# A nanobody against a Sphingobacterium DUF3127 protein

The starting design is a nanobody (VHH) of 119 residues, and the model cannot say with confidence how it sits on its target, a DUF3127 domain-containing protein from Sphingobacterium. All structures and binding outcomes described here are computed, and none has been measured.

Target sequence: MATTSFKGIVEKTEISNYGEGEKAGKRQSIVVMVPGWTDSYGEKKGPDEKFQIDQFNDNIEKNPITTSDIGRKIDVEVYLKGREFDRNDGGKGYAVGLNIKSFKLGDRLYDAPEVEEDDLPF

Starting design: QWQLVESGGGLVQAGGSLRLSCTASGFTVSGVAMGWYRQTAGNEREWVAFIVGTDRTRYADSVKGRFTISRDNAKNTVYLQMNSLKPEDTAVYYCAADRFRSISSDHYWGQGTPVTVSS

Co-folded model of the target and the binder:
């Protein structure tokens, strides 16, 4: 199976349900932010990038990661899961999912946010 | 080697402002995660503000709207602009740098600069 590894900062995590009946399950989606950089003149040379990685079902509890880990460094290895789909124009589209093979959580760079500022009346 | 030097601390009246500076040597501030922490006697260091990447910033809830972190890459310096200061902001303020691409602890600390906010 194709795999790759990268490092970043845990930015978001969310557990959702998918499927129906016998195919029903849980997905935990984790957004890893990989910071870009700027040169000494302030010119941006690489953008910040965000990658969604997923784990499913029993793996969610086997490899615990929660909203309390937002702001921590993470080193992740993922399976590259290819998908083919039909486009509306009659051609084929191709996508890739990043499914967690393993990860290590590192030190905290900043505390997890408590409340989304945009949702507050204050 | 890697060194961080804070400056700009002092005594200020409540409601006043201060700007802290943190000048780095041995590395560029644009290539690491930079943060400000503060510590009062008998307590653990408290995270205050953080800047990384393309000016991505985060703030502790206690300072949001009053404090602003920024970088001047040409001067290799990070700032903390502190406005509307309260006596509760009295602390020693530390600049920190972290090589976020290392999973292990990589925090480098400055010596600290004391800030006293009088009522």
């Amino acid at each position: 199976m194709a795999t790759t590894s990268f490092k970043g900062i845990v930015e978001k995590t969310e557990i959702s349900n998918y499927g129906e009946g016998e195919k029903a399950g849980k997905r935990q989606s984790i957004v890893v932010m990989v910071p870009g950089w700027t040169d000494s003149y302030g010119e941006k040379k690489g953008p910040d990038e965000k990658f969604q990685i997923d784990q499913f079902n029993d793996n969610i509890e086997k490899n615990p990661i929660t909203t309390s880990d937002i702001g921590r460094k993470i080193d992740v290895e993922v399976y590259l899961k290819g998908r083919e789909f039909d486009r509306n124009d009659g051609g084929k589209g191709y996508a890739v999912g990043l499914n967690i093979k393993s990860f290590k959580l590192g030190d905290r760079l900043y505390d997890a946010p408590e409340v989304e500022e945009d949702d507050l009346p204050f | 080697q890697w060194q961080l030097v804070e400056s700009g601390g002092g005594l200020v009246q409540a409601g006043g402002s201060l700007r802290l500076s943190c000048t780095a040597s041995g590395f560029t501030v644009s290539g690491v995660a930079m943060g400000w922490y503060r510590q009062t006697a008998g307590n653990e260091r408290e995270w205050v503000a953080f800047i990384v990447g393309t000016d991505r910033t985060r703030y502790a809830d206690s300072v949001k709207g009053r404090f602003t972190i920024s970088r001047d890459n040409a001067k290799n310096t990070v700032y903390l602009q502190m406005n509307s200061l309260k006596p509760e902001d009295t602390a020693v303020y530390y600049c920190a740098a972290d090589r976020f691409r290392s999973i292990s602890s990589d925090h480098y600390w400055g010596q600290g600069t004391p800030v006293t906010v009088s009522s």

Each trial makes one mutation in the running best, which at first is the starting design. Residues are numbered sequentially along each chain, without an antibody numbering scheme.

## Side chains of CDR3 and CDR2

Trial 1 alters the binder's CDR3: with Ile103→Tyr applied, binding to the target is presumably reduced. A branched aliphatic side chain gives way to a larger, partly polar ring. Neither version has a reliable pose, so contacts cannot explain the loss, and Ile103 stays.

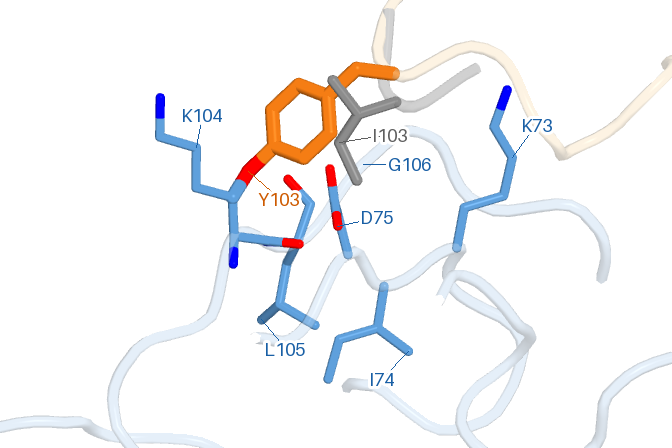
Ile103→Tyr, with the old side chain in gray, the new one in orange, and target Lys73, Ile74, Asp75, Lys104, Leu105 and Gly106 in blue. Throughout, dashed lines are the polar contacts of just the one model drawn; the text follows the consensus of the predictions, so the two can differ.

Against the running best, Ser105→Tyr in CDR3 (trial 2) likely loses on binding. The mutation keeps a hydroxyl but carries it much farther from the backbone. The binder's placement remains uncertain, leaving the cause open, and the serine is retained.

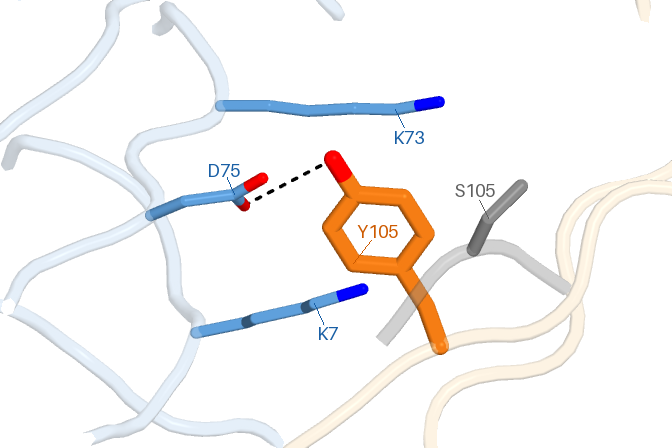
Ser105→Tyr near target Lys7, Lys73 and Asp75, with the old binder laid onto the new pose.

There is reason to expect that Phe50→Lys in CDR2 (trial 3) makes binding weaker. Replacing an aromatic ring with a flexible cation may remove useful nonpolar surface, though no dependable pose exists for either design to confirm this. Phe50 remains.

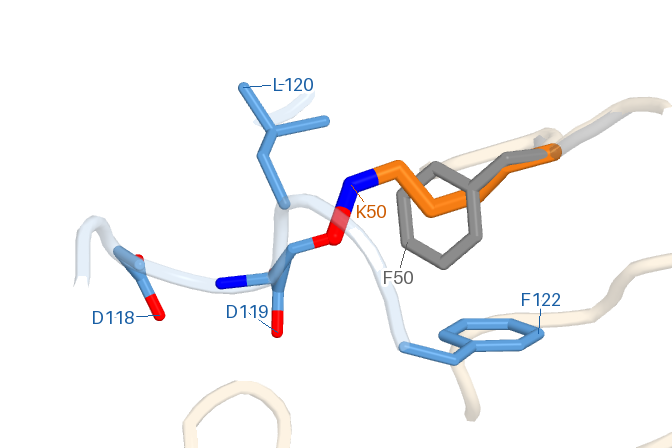
Phe50→Lys near target Asp118, Asp119, Leu120 and Phe122, with the old binder laid onto the new pose.

In the Phe100→Trp variant (trial 4), predicted recognition of the target is greatly improved over the running best. The binder now takes a defined pose, with this CDR3 indole resting against target Lys7, Gly8, Pro35 and Lys73. Glycine, proline and the methylene stems of lysines offer a surface well suited to a broad ring, and tryptophan plausibly covers it more fully than phenylalanine can. Trp100 is carried forward.

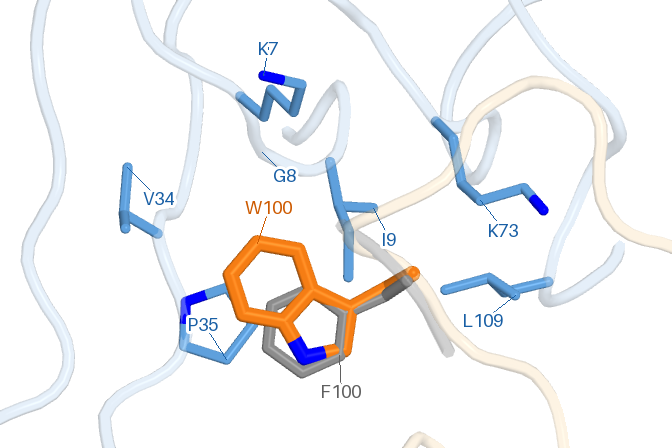
Phe100→Trp among target Lys7, Gly8, Ile9, Val34, Pro35, Lys73 and Leu109.

## CDR2 beside target Pro35 and Tyr110

Per the model, Val52→Phe in CDR2 (trial 5) probably lowers affinity. Valine lies against target Pro35, whereas the ring reaches to target Met33 and Tyr110. Binder Thr54 also loses contact with target Thr38, and binder Asn73 loses its hydrogen bonds to target Thr38 and the Asp39 backbone. The extra bulk seems to shift neighboring parts of the binder, and the mutation is dropped.

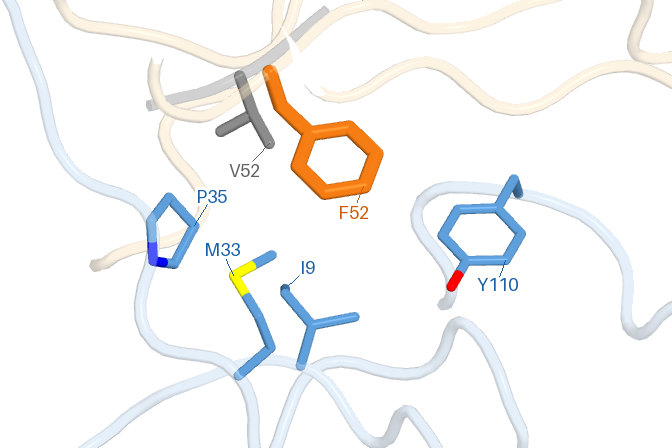
Val52→Phe beside target Ile9, Met33, Pro35 and Tyr110.

With Arg58→Ile applied in CDR2 (trial 6), binding is presumably maintained. Isoleucine preserves the packing against target Tyr110 but gives up the salt bridge to target Glu11. Either that ion pair contributes little, or adjustments such as a new hydrogen bond from the binder's Asp55 backbone to target Asp48 compensate. The running best keeps Arg58.

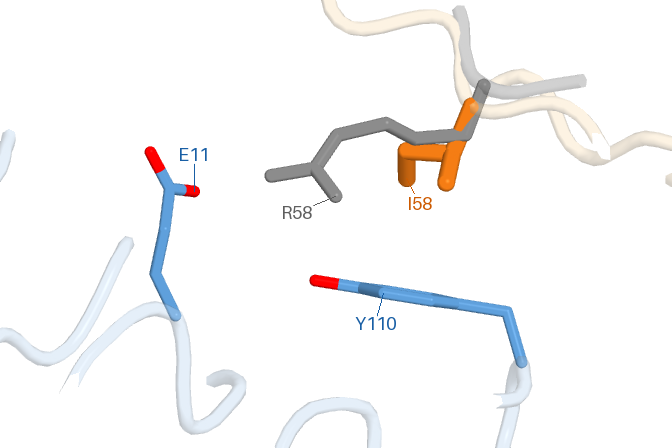
Arg58→Ile with target Glu11 and Tyr110.

## CDR3 along target Lys73 and the neighboring strand

Against the running best, Ser102→Asp in CDR3 (trial 7) likely wins on binding. Both residues hydrogen-bond to target Lys73 through their backbone, so direct contacts do not explain the gain. The carboxylate might complement this lysine-rich region at longer range, or help shape the loop. Asp102 joins Trp100 in the running best.

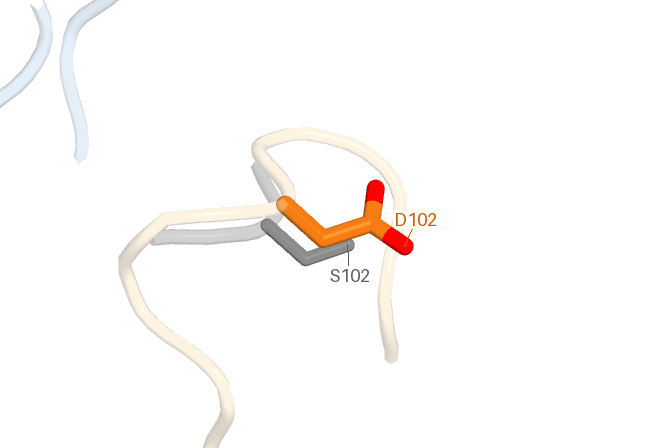
Ser102→Asp, with no target residue close enough to be drawn.

Trial 8 repeats Ile103→Tyr on this new background, and there is reason to expect that it makes binding much weaker. Isoleucine spans two target strands, touching Ile74 and Asp75 on one and Lys104, Leu105 and Gly106 on the other. Tyrosine retains only Lys104 and Gly106 from that set, while binder Trp100 and the Ser105 backbone let go of target Lys73. New backbone hydrogen bonds to target Asp107 apparently cannot repay the displaced packing. Ile103 stays.

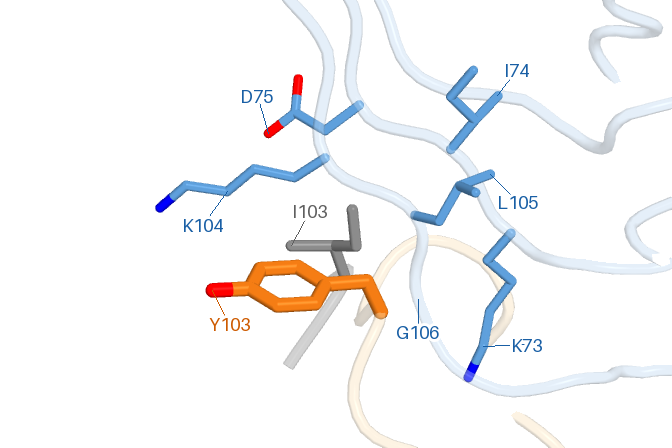
Ile103→Tyr against target Lys73, Ile74, Asp75, Lys104, Leu105 and Gly106.

## Around target Pro35 and Leu109

In the Gly53→Ile variant (trial 9), predicted recognition is far poorer than in the running best. This CDR2 glycine only grazes target Pro35, Gly36, Thr38 and Asp48, yet with isoleucine the complex no longer has a well-defined arrangement. There may be no room for a side chain, or the loop may need backbone angles that favor glycine. Gly53 is kept.

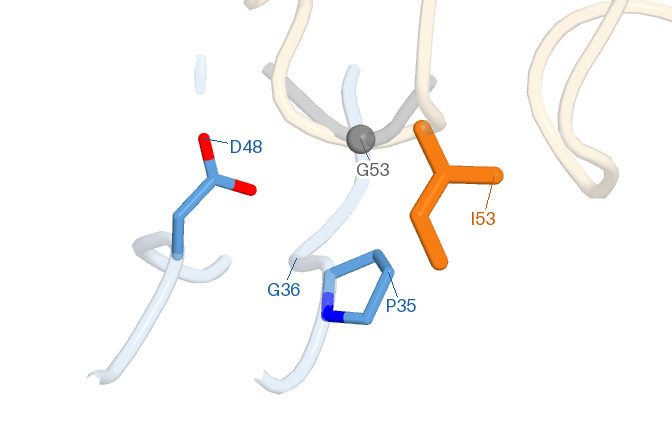
Gly53→Ile, laid onto the earlier design's pose, near target Pro35, Gly36 and Asp48.

Per the model, His107→Phe in CDR3 (trial 10) probably lowers affinity sharply. Histidine presses against target Leu109, while phenylalanine merely brushes it and target Arg108. As in trial 8, binder Trp100 and the Ser105 backbone lose target Lys73, and the loop bonds to target Asp107 instead. The smaller, polar imidazole may help hold CDR3 in position, and it is retained.

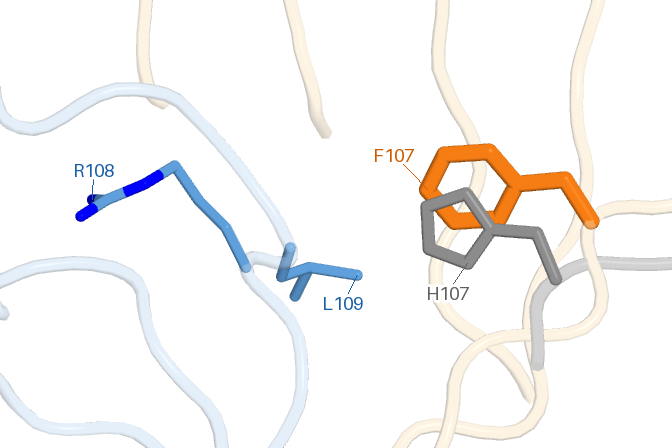
His107→Phe next to target Arg108 and Leu109.

With Val52→Phe applied again (trial 11), now alongside Asp102, binding is presumably much reduced. The ring once more trades target Pro35 for Met33 and Tyr110, and this time binder Phe50 loses its own contact with Tyr110. The two phenyl rings may compete for one surface. Val52 remains.

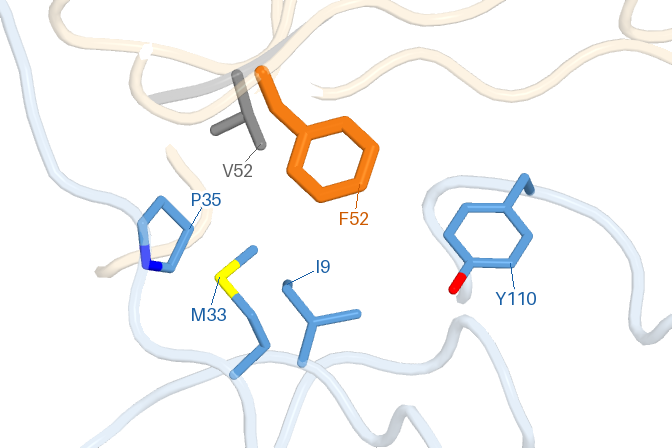
Val52→Phe with target Ile9, Met33, Pro35 and Tyr110.

Against the running best, Asp106→Pro in CDR3 (trial 12) likely loses on binding by a wide margin. The aspartate lies close to target Asp107, a potentially repulsive pairing, but the proline variant cannot be placed reliably at all. Proline restricts the backbone and removes an amide hydrogen, which could distort the loop enough to outweigh any electrostatic relief. Asp106 stays.

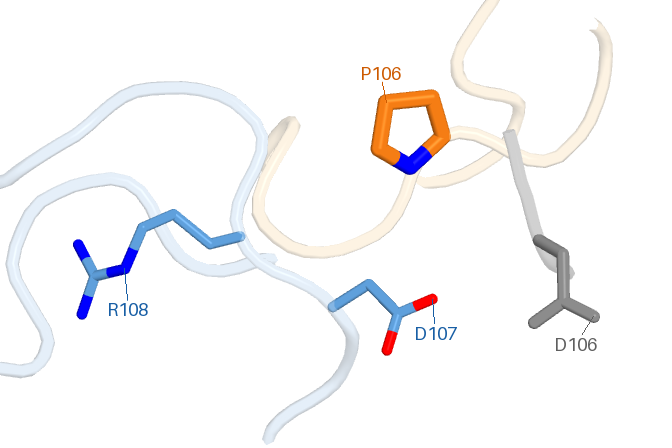
Asp106→Pro, laid onto the earlier design's pose, near target Asp107 and Arg108.

There is reason to expect that Gly53→Lys in CDR2 (trial 13) makes binding far weaker. Glycine's light contact with the target loops again gives way to an uncertain pose, even though lysine could in principle pair with target Asp48. That a flexible cation fares like a branched hydrocarbon points to space or backbone geometry as the constraint. The glycine is kept.

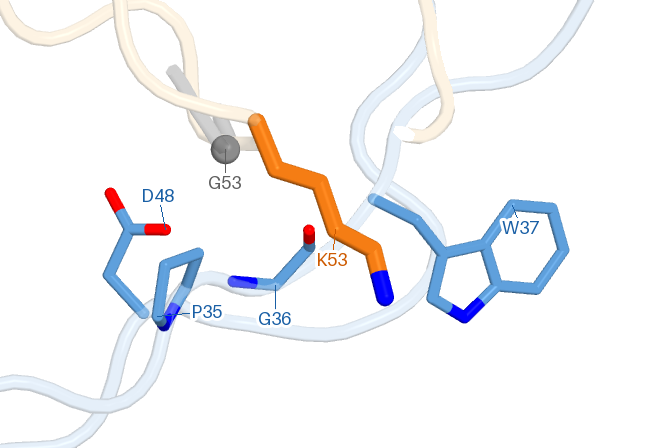
Gly53→Lys, laid onto the earlier design's pose, near target Pro35, Gly36, Trp37 and Asp48.

## CDR2 facing target Met33 and Asp48

In the Arg56→Ser variant (trial 14), modelled recognition is improved over the running best. This CDR2 arginine forms a salt bridge with target Glu11 but also lies near the positive charge of target Lys50. Serine sheds both interactions, still touches target Met33, and hydrogen-bonds to target Asp48 through side chain and backbone. The binder's Asp55 backbone bonds to Asp48 too, although Thr54 stops packing against it. The short hydroxyl group probably lets the loop settle around that carboxylate, and Ser56 is carried forward.

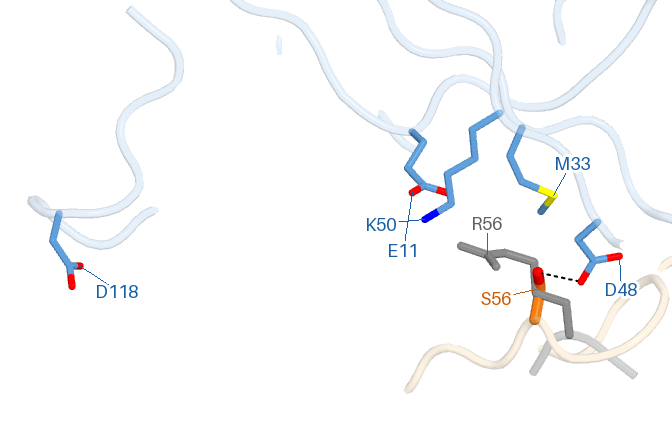
Arg56→Ser among target Glu11, Met33, Asp48, Lys50 and Asp118.

Per the model, Val52→Ile in CDR2 (trial 15) probably lowers affinity. Isoleucine keeps the contact with target Pro35, and binder Ser30 even gains a hydrogen bond to the target's Thr38 backbone, so the contacts do not account for the loss. Taken with the phenylalanine trials, it suggests a site with little tolerance for extra volume. Val52 stays.

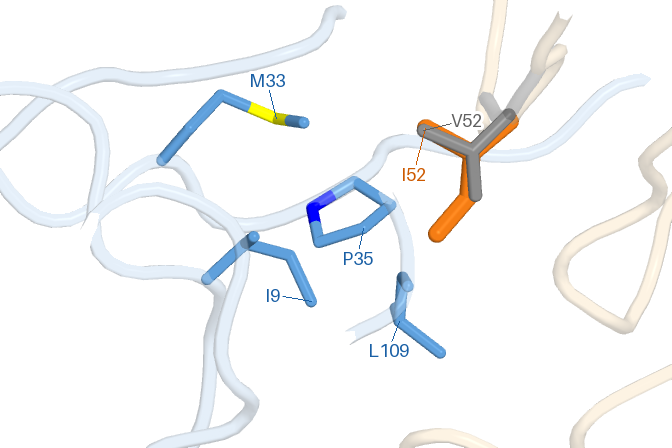
Val52→Ile beside target Ile9, Met33, Pro35 and Leu109.

## The base of CDR3

With Asp98→Ser applied (trial 16), binding is presumably maintained. The binder's aspartate lies against target Lys73 and Leu109 and forms a salt bridge with the lysine, but it is also near target Asp107. Serine offers just a hydrogen bond to Lys73. Meanwhile the binder's Arg99 backbone bonds to that lysine, and Trp100 exchanges it for target Ile9. New bonds and reduced repulsion may balance the lost ion pair. The running best keeps Asp98.

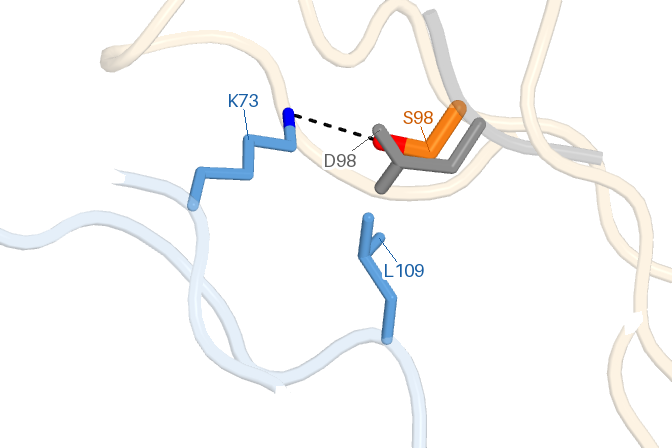
Asp98→Ser with target Lys73 and Leu109.

Against the running best, Asp98→Tyr (trial 17) likely loses on binding. Tyrosine leans on target Leu109 and hydrogen-bonds to its backbone, but leaves target Lys73. The missing salt bridge and Trp100's departure from Lys73 are unlikely to be the whole cause, since the serine variant tolerates both. More telling, perhaps, is that neither binder position 98 nor the Ser105 backbone now bonds to that lysine. The mutation is not adopted.

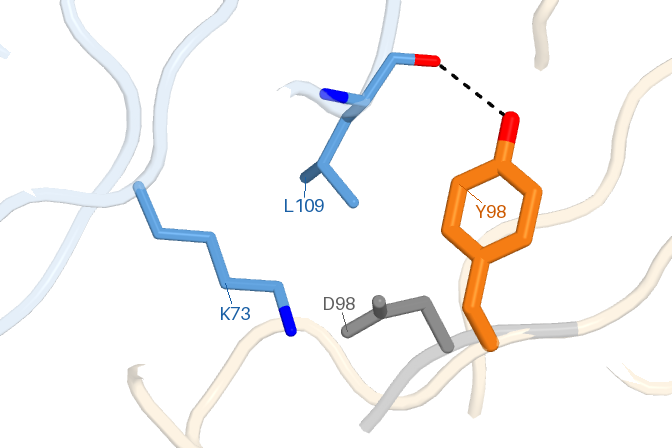
Asp98→Tyr with target Lys73 and Leu109.

## The interface as a whole

The best design overall is Arg56→Ser + Phe100→Trp + Ser102→Asp. It is predicted to bind far better than the start, through a confidently modelled interface.

Final design: QWQLVESGGGLVQAGGSLRLSCTASGFTVSGVAMGWYRQTAGNEREWVAFIVGTDSTRYADSVKGRFTISRDNAKNTVYLQMNSLKPEDTAVYYCAADRWRDISSDHYWGQGTPVTVSS

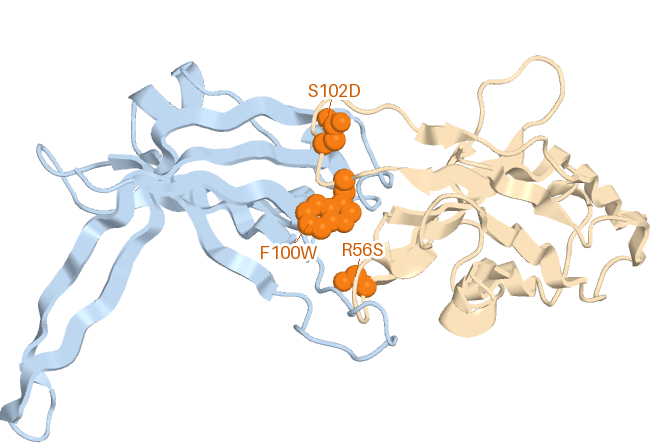
The final complex, with the target in pale blue, the binder in pale orange, and the side chains of Arg56→Ser + Phe100→Trp + Ser102→Asp as orange spheres.

The predictions favor a CDR3 gathered around target Lys73. This means a broad indole at binder position 100, a branched aliphatic residue at 103 spanning the target strands, and histidine at 107 against target Leu109. Aspartate is preferred to serine at 102, while either serves as a short polar partner for Lys73 at 98.

In CDR2, they favor phenylalanine at 50 against target Leu109 and Tyr110, a compact valine at 52 on target Pro35, glycine at 53, and a small hydrogen-bond donor at 56 for target Asp48. The salt bridges to target Glu11 each appear dispensable when removed singly.

The changes they disfavor in the binder are added bulk at 52 or 53, tyrosine at 98 or 103, proline at 106 and phenylalanine at 107, along with lysine at 50 and tyrosine at 105, both tried only in the starting design. A larger side chain appears to help on this target only where it fits without pulling the surrounding loop from its contacts.